# Nanobody substitutions against a DUF1398 protein

A helical tyrosine flanked by two serines marks the site examined here, on a DUF1398 domain-containing protein from Actinomycetota. All structures and binding effects below came from prediction rather than measurement.

Target: MSSAIENLQAAHERAAQLRPRAHGFPLVAEVLRQAGVNRYHHSIPSGTTLYLTDAGAVVMQADPVVSGMTDVAPWNRDALIAAIRTDQAGDTSYSQFTRSCWEAGVVNYDVDLSGRTCTYAGAGGEQYVESYPQVEVDQR

Starting nanobody: QVQLVESGGGLVQPGGRLRLSCAASGFSFEYYNMQWYRQSPGTERELVAAINYANGKTDYGDSVKGRFTISRDNAKTTVYLEMNSLKPEDTATYYCSASAFHWEYWGRGTQVTVSS

Modelled complex:
């Protein structure tokens, strides 16, 4: 029986191989969902992602966006939307995306894979929610 | 397991050159964007260079444009950073990273020191 970590690693590798250059999130999300991921939450300043899966919870630590004490930028919905569209176009790395979100005042985001939503949250209770379409991913 | 191993760091005089390498294993390298970051004590880690997995497009931090060049060799699963005209301000630990969509892998870093 594979562990939650093994399932997630396999899903990441499958998603990496299958994703289109641009607008790949719906496919990546469906690969994760098929692997048993129900929801994941990313804390932007800490670089930490919590995956909630059928086989258990997994934490993945990337590099933190900030070190030490720093202020949170004011919420800027237009800058956030621009960062999302640039990332969707495949023009930036993930680290560039998370830094742009941080500079737009986003402290975390949450992906609900059953509801197919991404919720971006600011420090003052601000939220921006996007839905993504259902896509078919076969045995590949 | 996933590994990213940087090499080629060291002590060099101002105006000098170094070539960093990052050997990757444990993942499908050709489907990952590759980056170099650097960090000095007391500062935030900053992007030095990036190369896109699909089209090879490169991007550079403002302070290194024209002096540094990123490249990749998918057959050797290795990414490189050619550093020319080195300055004391380039002194830092240099980290290799690999990213696909919303996840990243990181190396342990290699030290570059530019000093007389």
């Amino acid at each position: 029986m594979s562990s939650a970590i093994e399932n997630l690693q396999a899903a990441h590798e499958r998603a990496a191989q299958l994703r289109p250059r641009a607008h790949g999130f719906p496919l990546v999300a469906e690969v994760l969902r098929q692997a048993g991921v129900n929801r994941y939450h990313h804390s932007i300043p800490s670089g930490t992602t919590l995956y909630l899966t059928d086989a258990g919870a997994v934490v993945m630590q990337a590099d933190p966006v900030v070190s030490g004490m720093t202020d949170v930028a004011p919420w800027n919905r237009d800058a956030l939307i621009a960062a999302i569209r640039t990332d969707q176009a495949g023009d930036t790395s993930y680290s560039q995306f998370t830094r742009s979100c941080w500079e737009a005042g986003v402290v975390n985001y949450d992906v609900d894979l059953s509801g197919r939503t991404c919720t971006y949250a600011g420090a003052g209770g601000e939220q921006y929610v996007e839905s993504y379409p259902q896509v078919e991913v076969d045995q590949r | 397991q996933v590994q990213l191993v940087e090499s080629g760091g060291g002590l060099v005089q101002p105006g000098g050159r170094l070539r960093l390498s990052c050997a990757a294993s444990g993942f499908s390298f050709e489907y990952y964007n590759m980056q170099w970051y650097r960090q000095s004590p007391g500062t935030e880690r900053e992007l030095v260079a990036a190369i896109n997995y699909a089209n090879g497009k490169t991007d550079y931090g403002d302070s290194v444009k024209g002096r540094f060049t990123i490249s990749r060799d998918n057959a050797k699963t290795t990414v490189y950073l050619e550093m020319n005209s080195l300055k004391p301000e380039d002194t830092a630990t240099y980290y290799c990273s690999a990213s696909a969509f919303h996840w990243e892998y990181w190396g342990r870093g290699t030290q570059v020191t530019v000093s007389s």

Residues are numbered sequentially along each chain, without antibody numbering. Each design was built from the current lead, initially the starting nanobody, and compared with it.

## 1. A54D

Binder Ala54, in CDR2, rested against Arg21 in a target loop. With aspartate there, the design came out ahead in the prediction and became the current lead. Asp54 formed a salt bridge with Arg21, and this charge pairing probably outweighed contacts lost around target Ser93, Ser95 and Gln96.

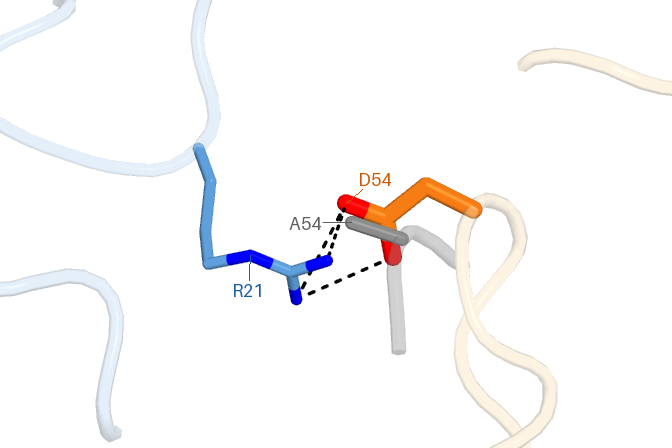
A54D beside target Arg21, with the old side chain gray, the new one orange and target residues blue. These views use one predicted model apiece and draw its polar contacts as dashes; the description keeps to bonds found in a majority of the models.

## 2. F27H

In CDR1, binder Phe27 only grazed target Glu13. Histidine made the modelled interaction much weaker. It too grazed Glu13, while binder Ser28 lost its backbone hydrogen bond to that residue and gained a bond to target Gln17. A more polar ring may have supported the loop less well.

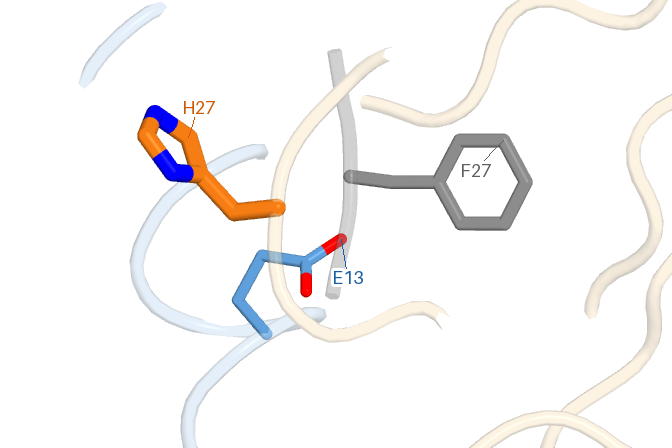
F27H with target Glu13.

## 3. S99N

Binder Ser99, in CDR3, made marginal contact with target Arg19. Substituting asparagine left predicted affinity about the same, and the lead was retained. Asn99 lay against target Tyr94 in a shifted pose, but CDR3 lost contacts with target Ala16, Phe25 and Asp87. Gains and losses apparently cancelled.

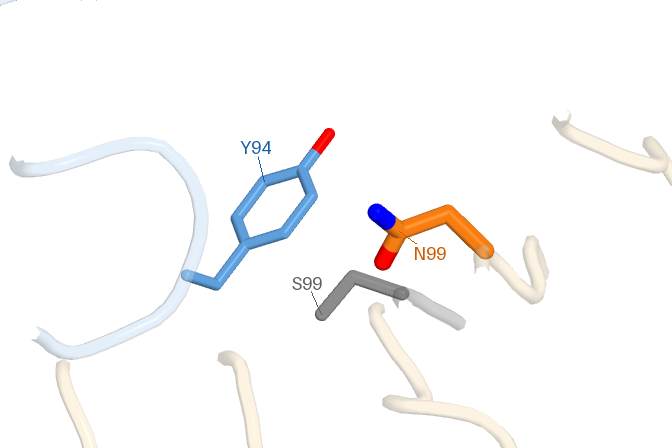
S99N with target Tyr94.

## 4. Y31S

Binder Tyr31, in CDR1, covered Ala16 and Gln17 on a target helix and hydrogen-bonded to Arg19 through its backbone. Serine was expected to reduce affinity. It kept the backbone bond and the Ala16 contact but no longer reached Gln17, suggesting that the ring supplied useful packing.

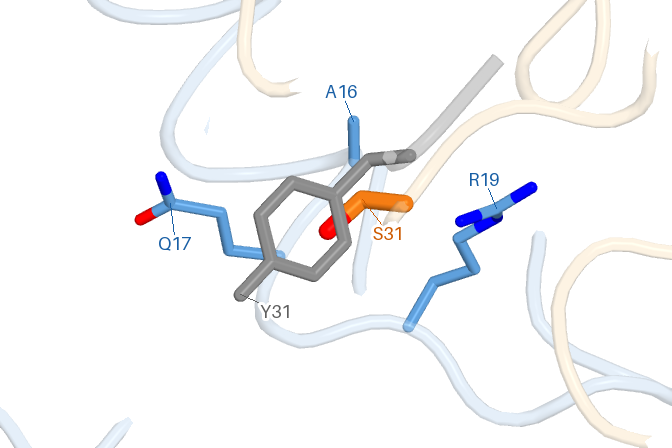
Y31S with target Ala16, Gln17 and Arg19.

## 5. Y53N

The ring of binder Tyr53, in CDR2, lay against target Arg19. The asparagine design came out far behind in the prediction and could not be placed reliably on the target. A small amide probably could not replace the broad surface that a ring offers an arginine.

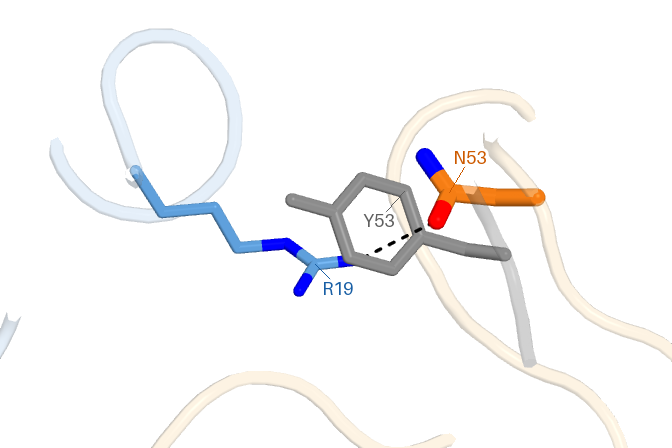
Y53N with target Arg19.

## 6. F101I

Binder Phe101, in CDR3, occupied a hydrophobic patch formed by target Gly24, Phe25 and Val28. The modelled interaction got stronger with isoleucine, which was carried forward. Ile101 touched the same three residues, and binder Tyr37 gained a hydrogen bond to target Ser93, although binder His102 lost its bond to target Asp87. The branched side chain may have fitted the patch better.

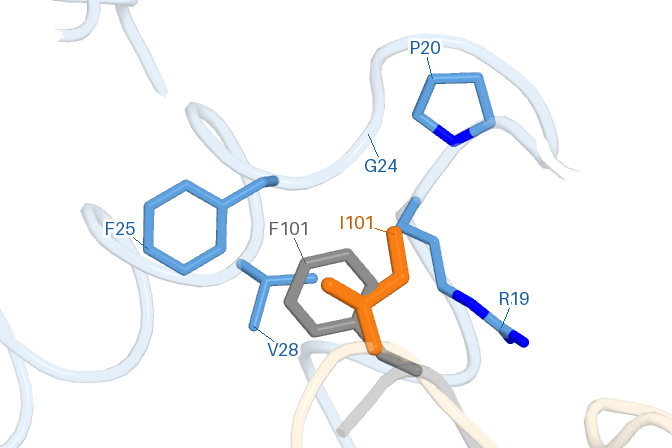
F101I with target Arg19, Pro20, Gly24, Phe25 and Val28.

## 7. K57N

Binder Lys57, in CDR2, just reached target Asp91. A large reduction in affinity was expected with asparagine, which made no persistent target contact. Lost attraction between opposite charges may have contributed, but so faint a contact does not explain the size of the effect.

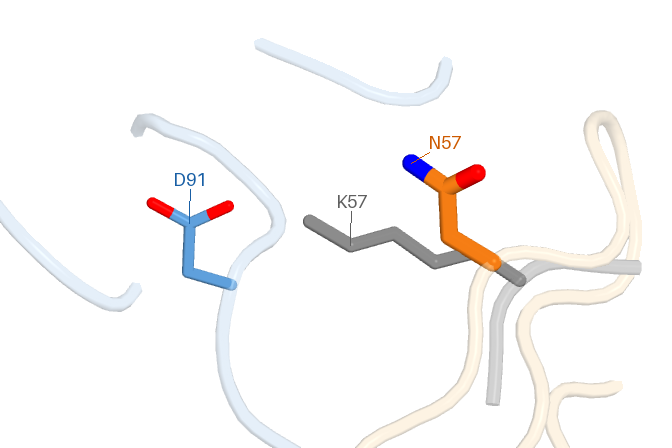
K57N with target Asp91.

## 8. I101G

This substitution removed the binder side chain covering target Gly24, Phe25 and Val28. The modelled interaction became much weaker. Gly101 only brushed target Arg19 and Tyr94, and binder His102 lost a hydrogen bond to target Tyr40. Glycine likely left the patch unfilled and loosened CDR3.

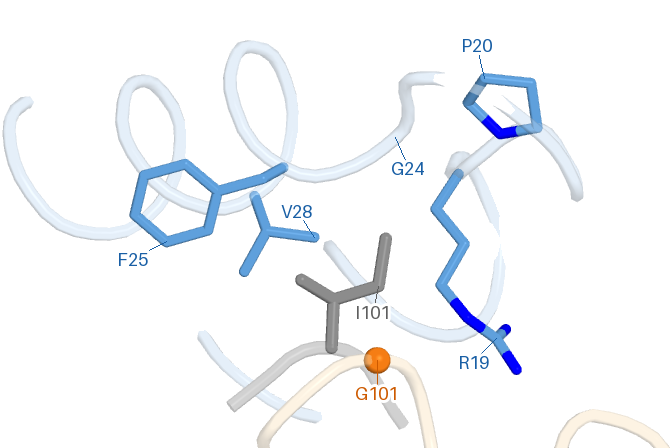
I101G with target Arg19, Pro20, Gly24, Phe25 and Val28.

## 9. F27L and S99N

Binder Phe27 lightly touched target Glu13, while Ser99 now rested on target Ser93 and hydrogen-bonded to the Tyr94 backbone. Substituting both put the design far behind in the prediction. Leu27 still grazed Glu13, and Asn99 scarcely met Tyr94. The pose shifted, breaking the salt bridge between binder Glu44 and target Arg99. Neither substitution could be blamed alone, especially as S99N had been neutral in an earlier lead.

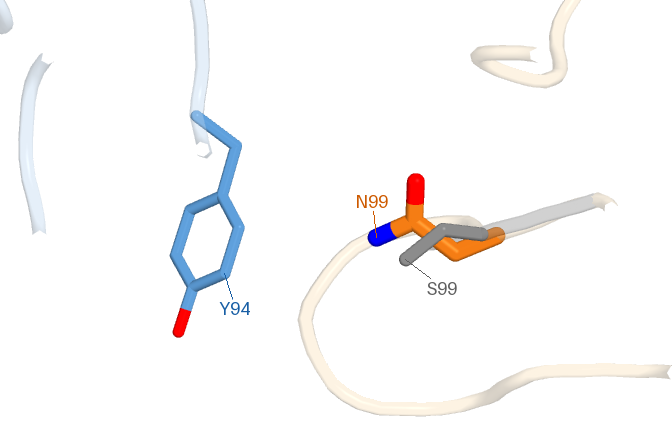
S99N with target Tyr94, the old binder laid onto the new pose.

## 10. S99L

Leucine replaced binder Ser99, the partner of target Ser93 and the Tyr94 backbone. This was expected to reduce affinity sharply. Leu99 pressed against Tyr94 without the hydrogen bond, and the pose moved, costing binder Gln35 and Tyr37 their contacts with Ser93 and Glu44 its salt bridge. The added bulk may have displaced the nanobody.

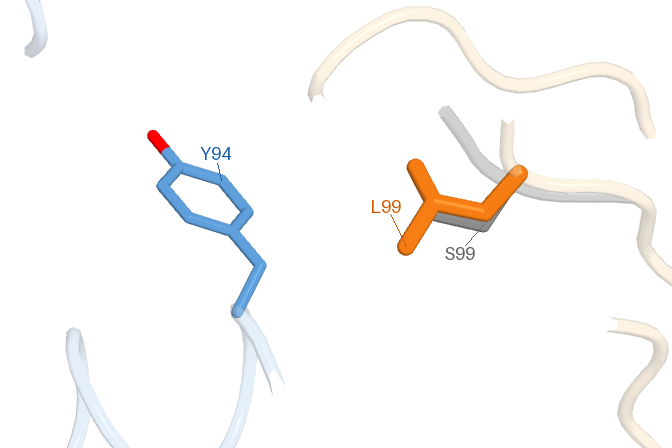
S99L with target Tyr94, the old binder laid onto the new pose.

## 11. D54I

Binder Asp54 lay against target Arg21 and formed a salt bridge with it. With isoleucine, the modelled interaction got far weaker and no dependable pose emerged. Together with the earlier gain over alanine, this suggested that the position benefited from negative charge rather than hydrophobic bulk.

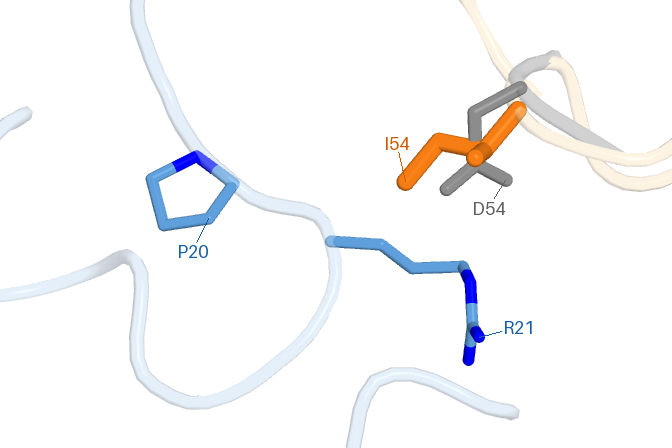
D54I with target Pro20 and Arg21, the variant laid onto the earlier design's pose.

## 12. F27L and N33D

In CDR1, binder Phe27 skimmed target Glu13, and Asn33 had no lasting target contact. The paired substitutions were expected to enhance affinity, and both entered the current lead. Leu27 remained peripheral, whereas Asp33 formed a second salt bridge to target Arg21. Binder Trp103 gained contact with target Ala16, while Ser99 lost its hydrogen bond. The new bridge was a plausible cause of the gain, although neither substitution was tested alone.

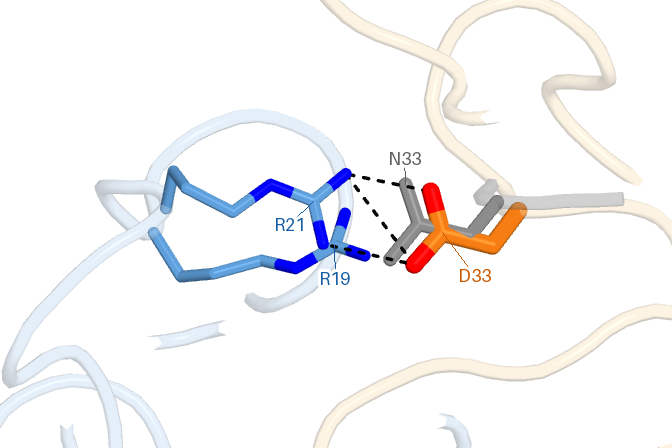
N33D with target Arg19 and Arg21.

## 13. L27P and Y32R

Binder Leu27 barely reached target Glu13, while Tyr32 hydrogen-bonded to it and lay across Glu13 and Ala16. The doubly substituted design fell far behind in the prediction, with no credible pose. Proline may have distorted CDR1, or arginine may have failed to replace the ring's packing; the effects could not be separated.

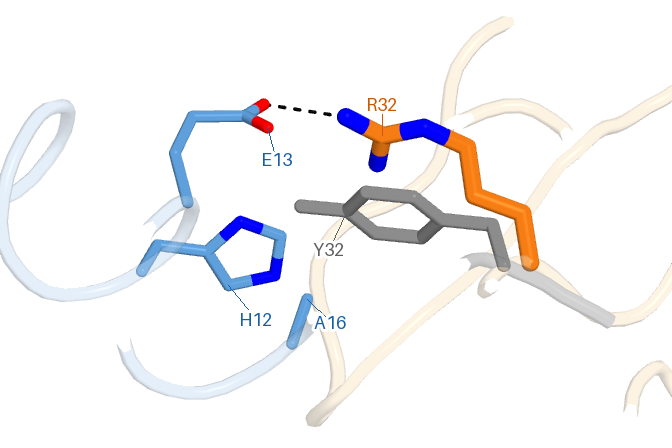
Y32R with target His12, Glu13 and Ala16.

## 14. S99R

In this lead, binder Ser99 only skirted target Arg19, Ser93 and Tyr94. Arginine weakened the modelled interaction greatly. It settled against Ser93 and Tyr94, while binder Gln35 lost contact with Ser93. Crowding, or repulsion from nearby target Arg19, may have outweighed the added contact.

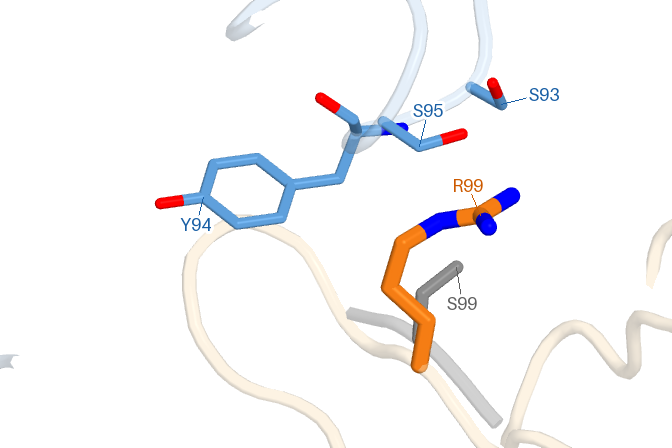
S99R with target Ser93, Tyr94 and Ser95.

## 15. D33L

Binder Asp33 supplied one of the two salt bridges to target Arg21. The leucine design came out far behind in the prediction. Leu33 touched target Ser93 instead, binder Asn52 lost contact with Arg21, and binder Tyr53 lost its hydrogen bond to the target Arg19 backbone. The acid had probably helped hold CDR2 against this loop.

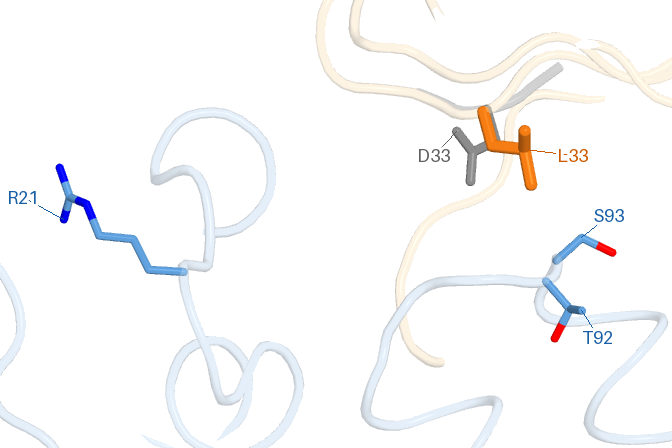
D33L with target Arg21, Thr92 and Ser93.

## 16. S28P

Binder Ser28, in CDR1, hydrogen-bonded to target Glu13 and Gln17, with an additional backbone bond to Glu13. Proline was expected to reduce affinity. It merely leaned on Glu13, and binder Tyr32 also lost its bond to that residue. Proline has neither a hydroxyl nor a backbone amide hydrogen, which likely explained the decline.

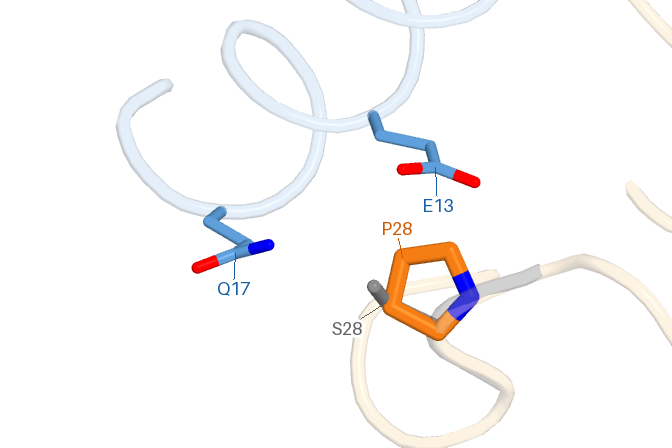
S28P with target Glu13 and Gln17.

## Final design and target preferences

Design 12 was the best overall. Carrying F27L, N33D, A54D and F101I, it came out far ahead of the starting nanobody in the prediction, with a confidently modelled interface.

Final nanobody: QVQLVESGGGLVQPGGRLRLSCAASGLSFEYYDMQWYRQSPGTERELVAAINYDNGKTDYGDSVKGRFTISRDNAKTTVYLEMNSLKPEDTATYYCSASAIHWEYWGRGTQVTVSS

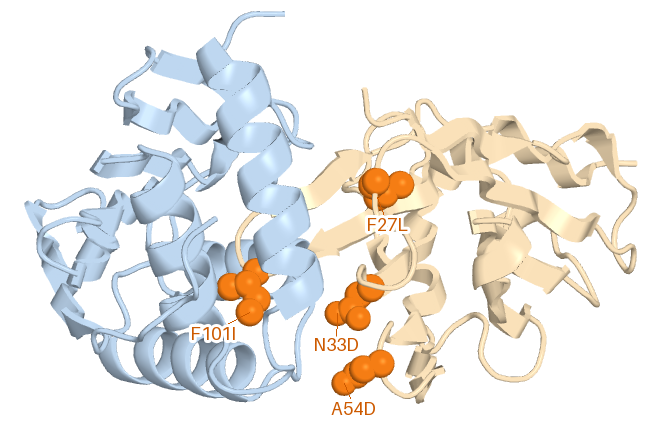
The final complex, with the target pale blue, the binder pale orange and side chains that differ from the start as orange spheres.

The predictions favored acids at binder positions 33 and 54, facing target Arg21, and tyrosine at 53 against target Arg19. On the target's Gly24, Phe25 and Val28 patch, they preferred isoleucine at binder position 101 to phenylalanine or glycine. Along the helix bearing target Glu13, Ala16 and Gln17, they favored a hydrogen-bonding serine at binder position 28 and a broad ring at 31. Binder Tyr32, CDR3 residues 102 to 105 and the framework salt bridges to target Asp63 and Arg99 also carried the modelled interface, but were not tested individually.

The predictions argued against hydrophobic replacements for either acid, proline at binder position 28, and leucine or arginine at 99, where nothing improved on serine. They also disfavored histidine at 27 and asparagine at 57, so even positions with little target contact called for caution.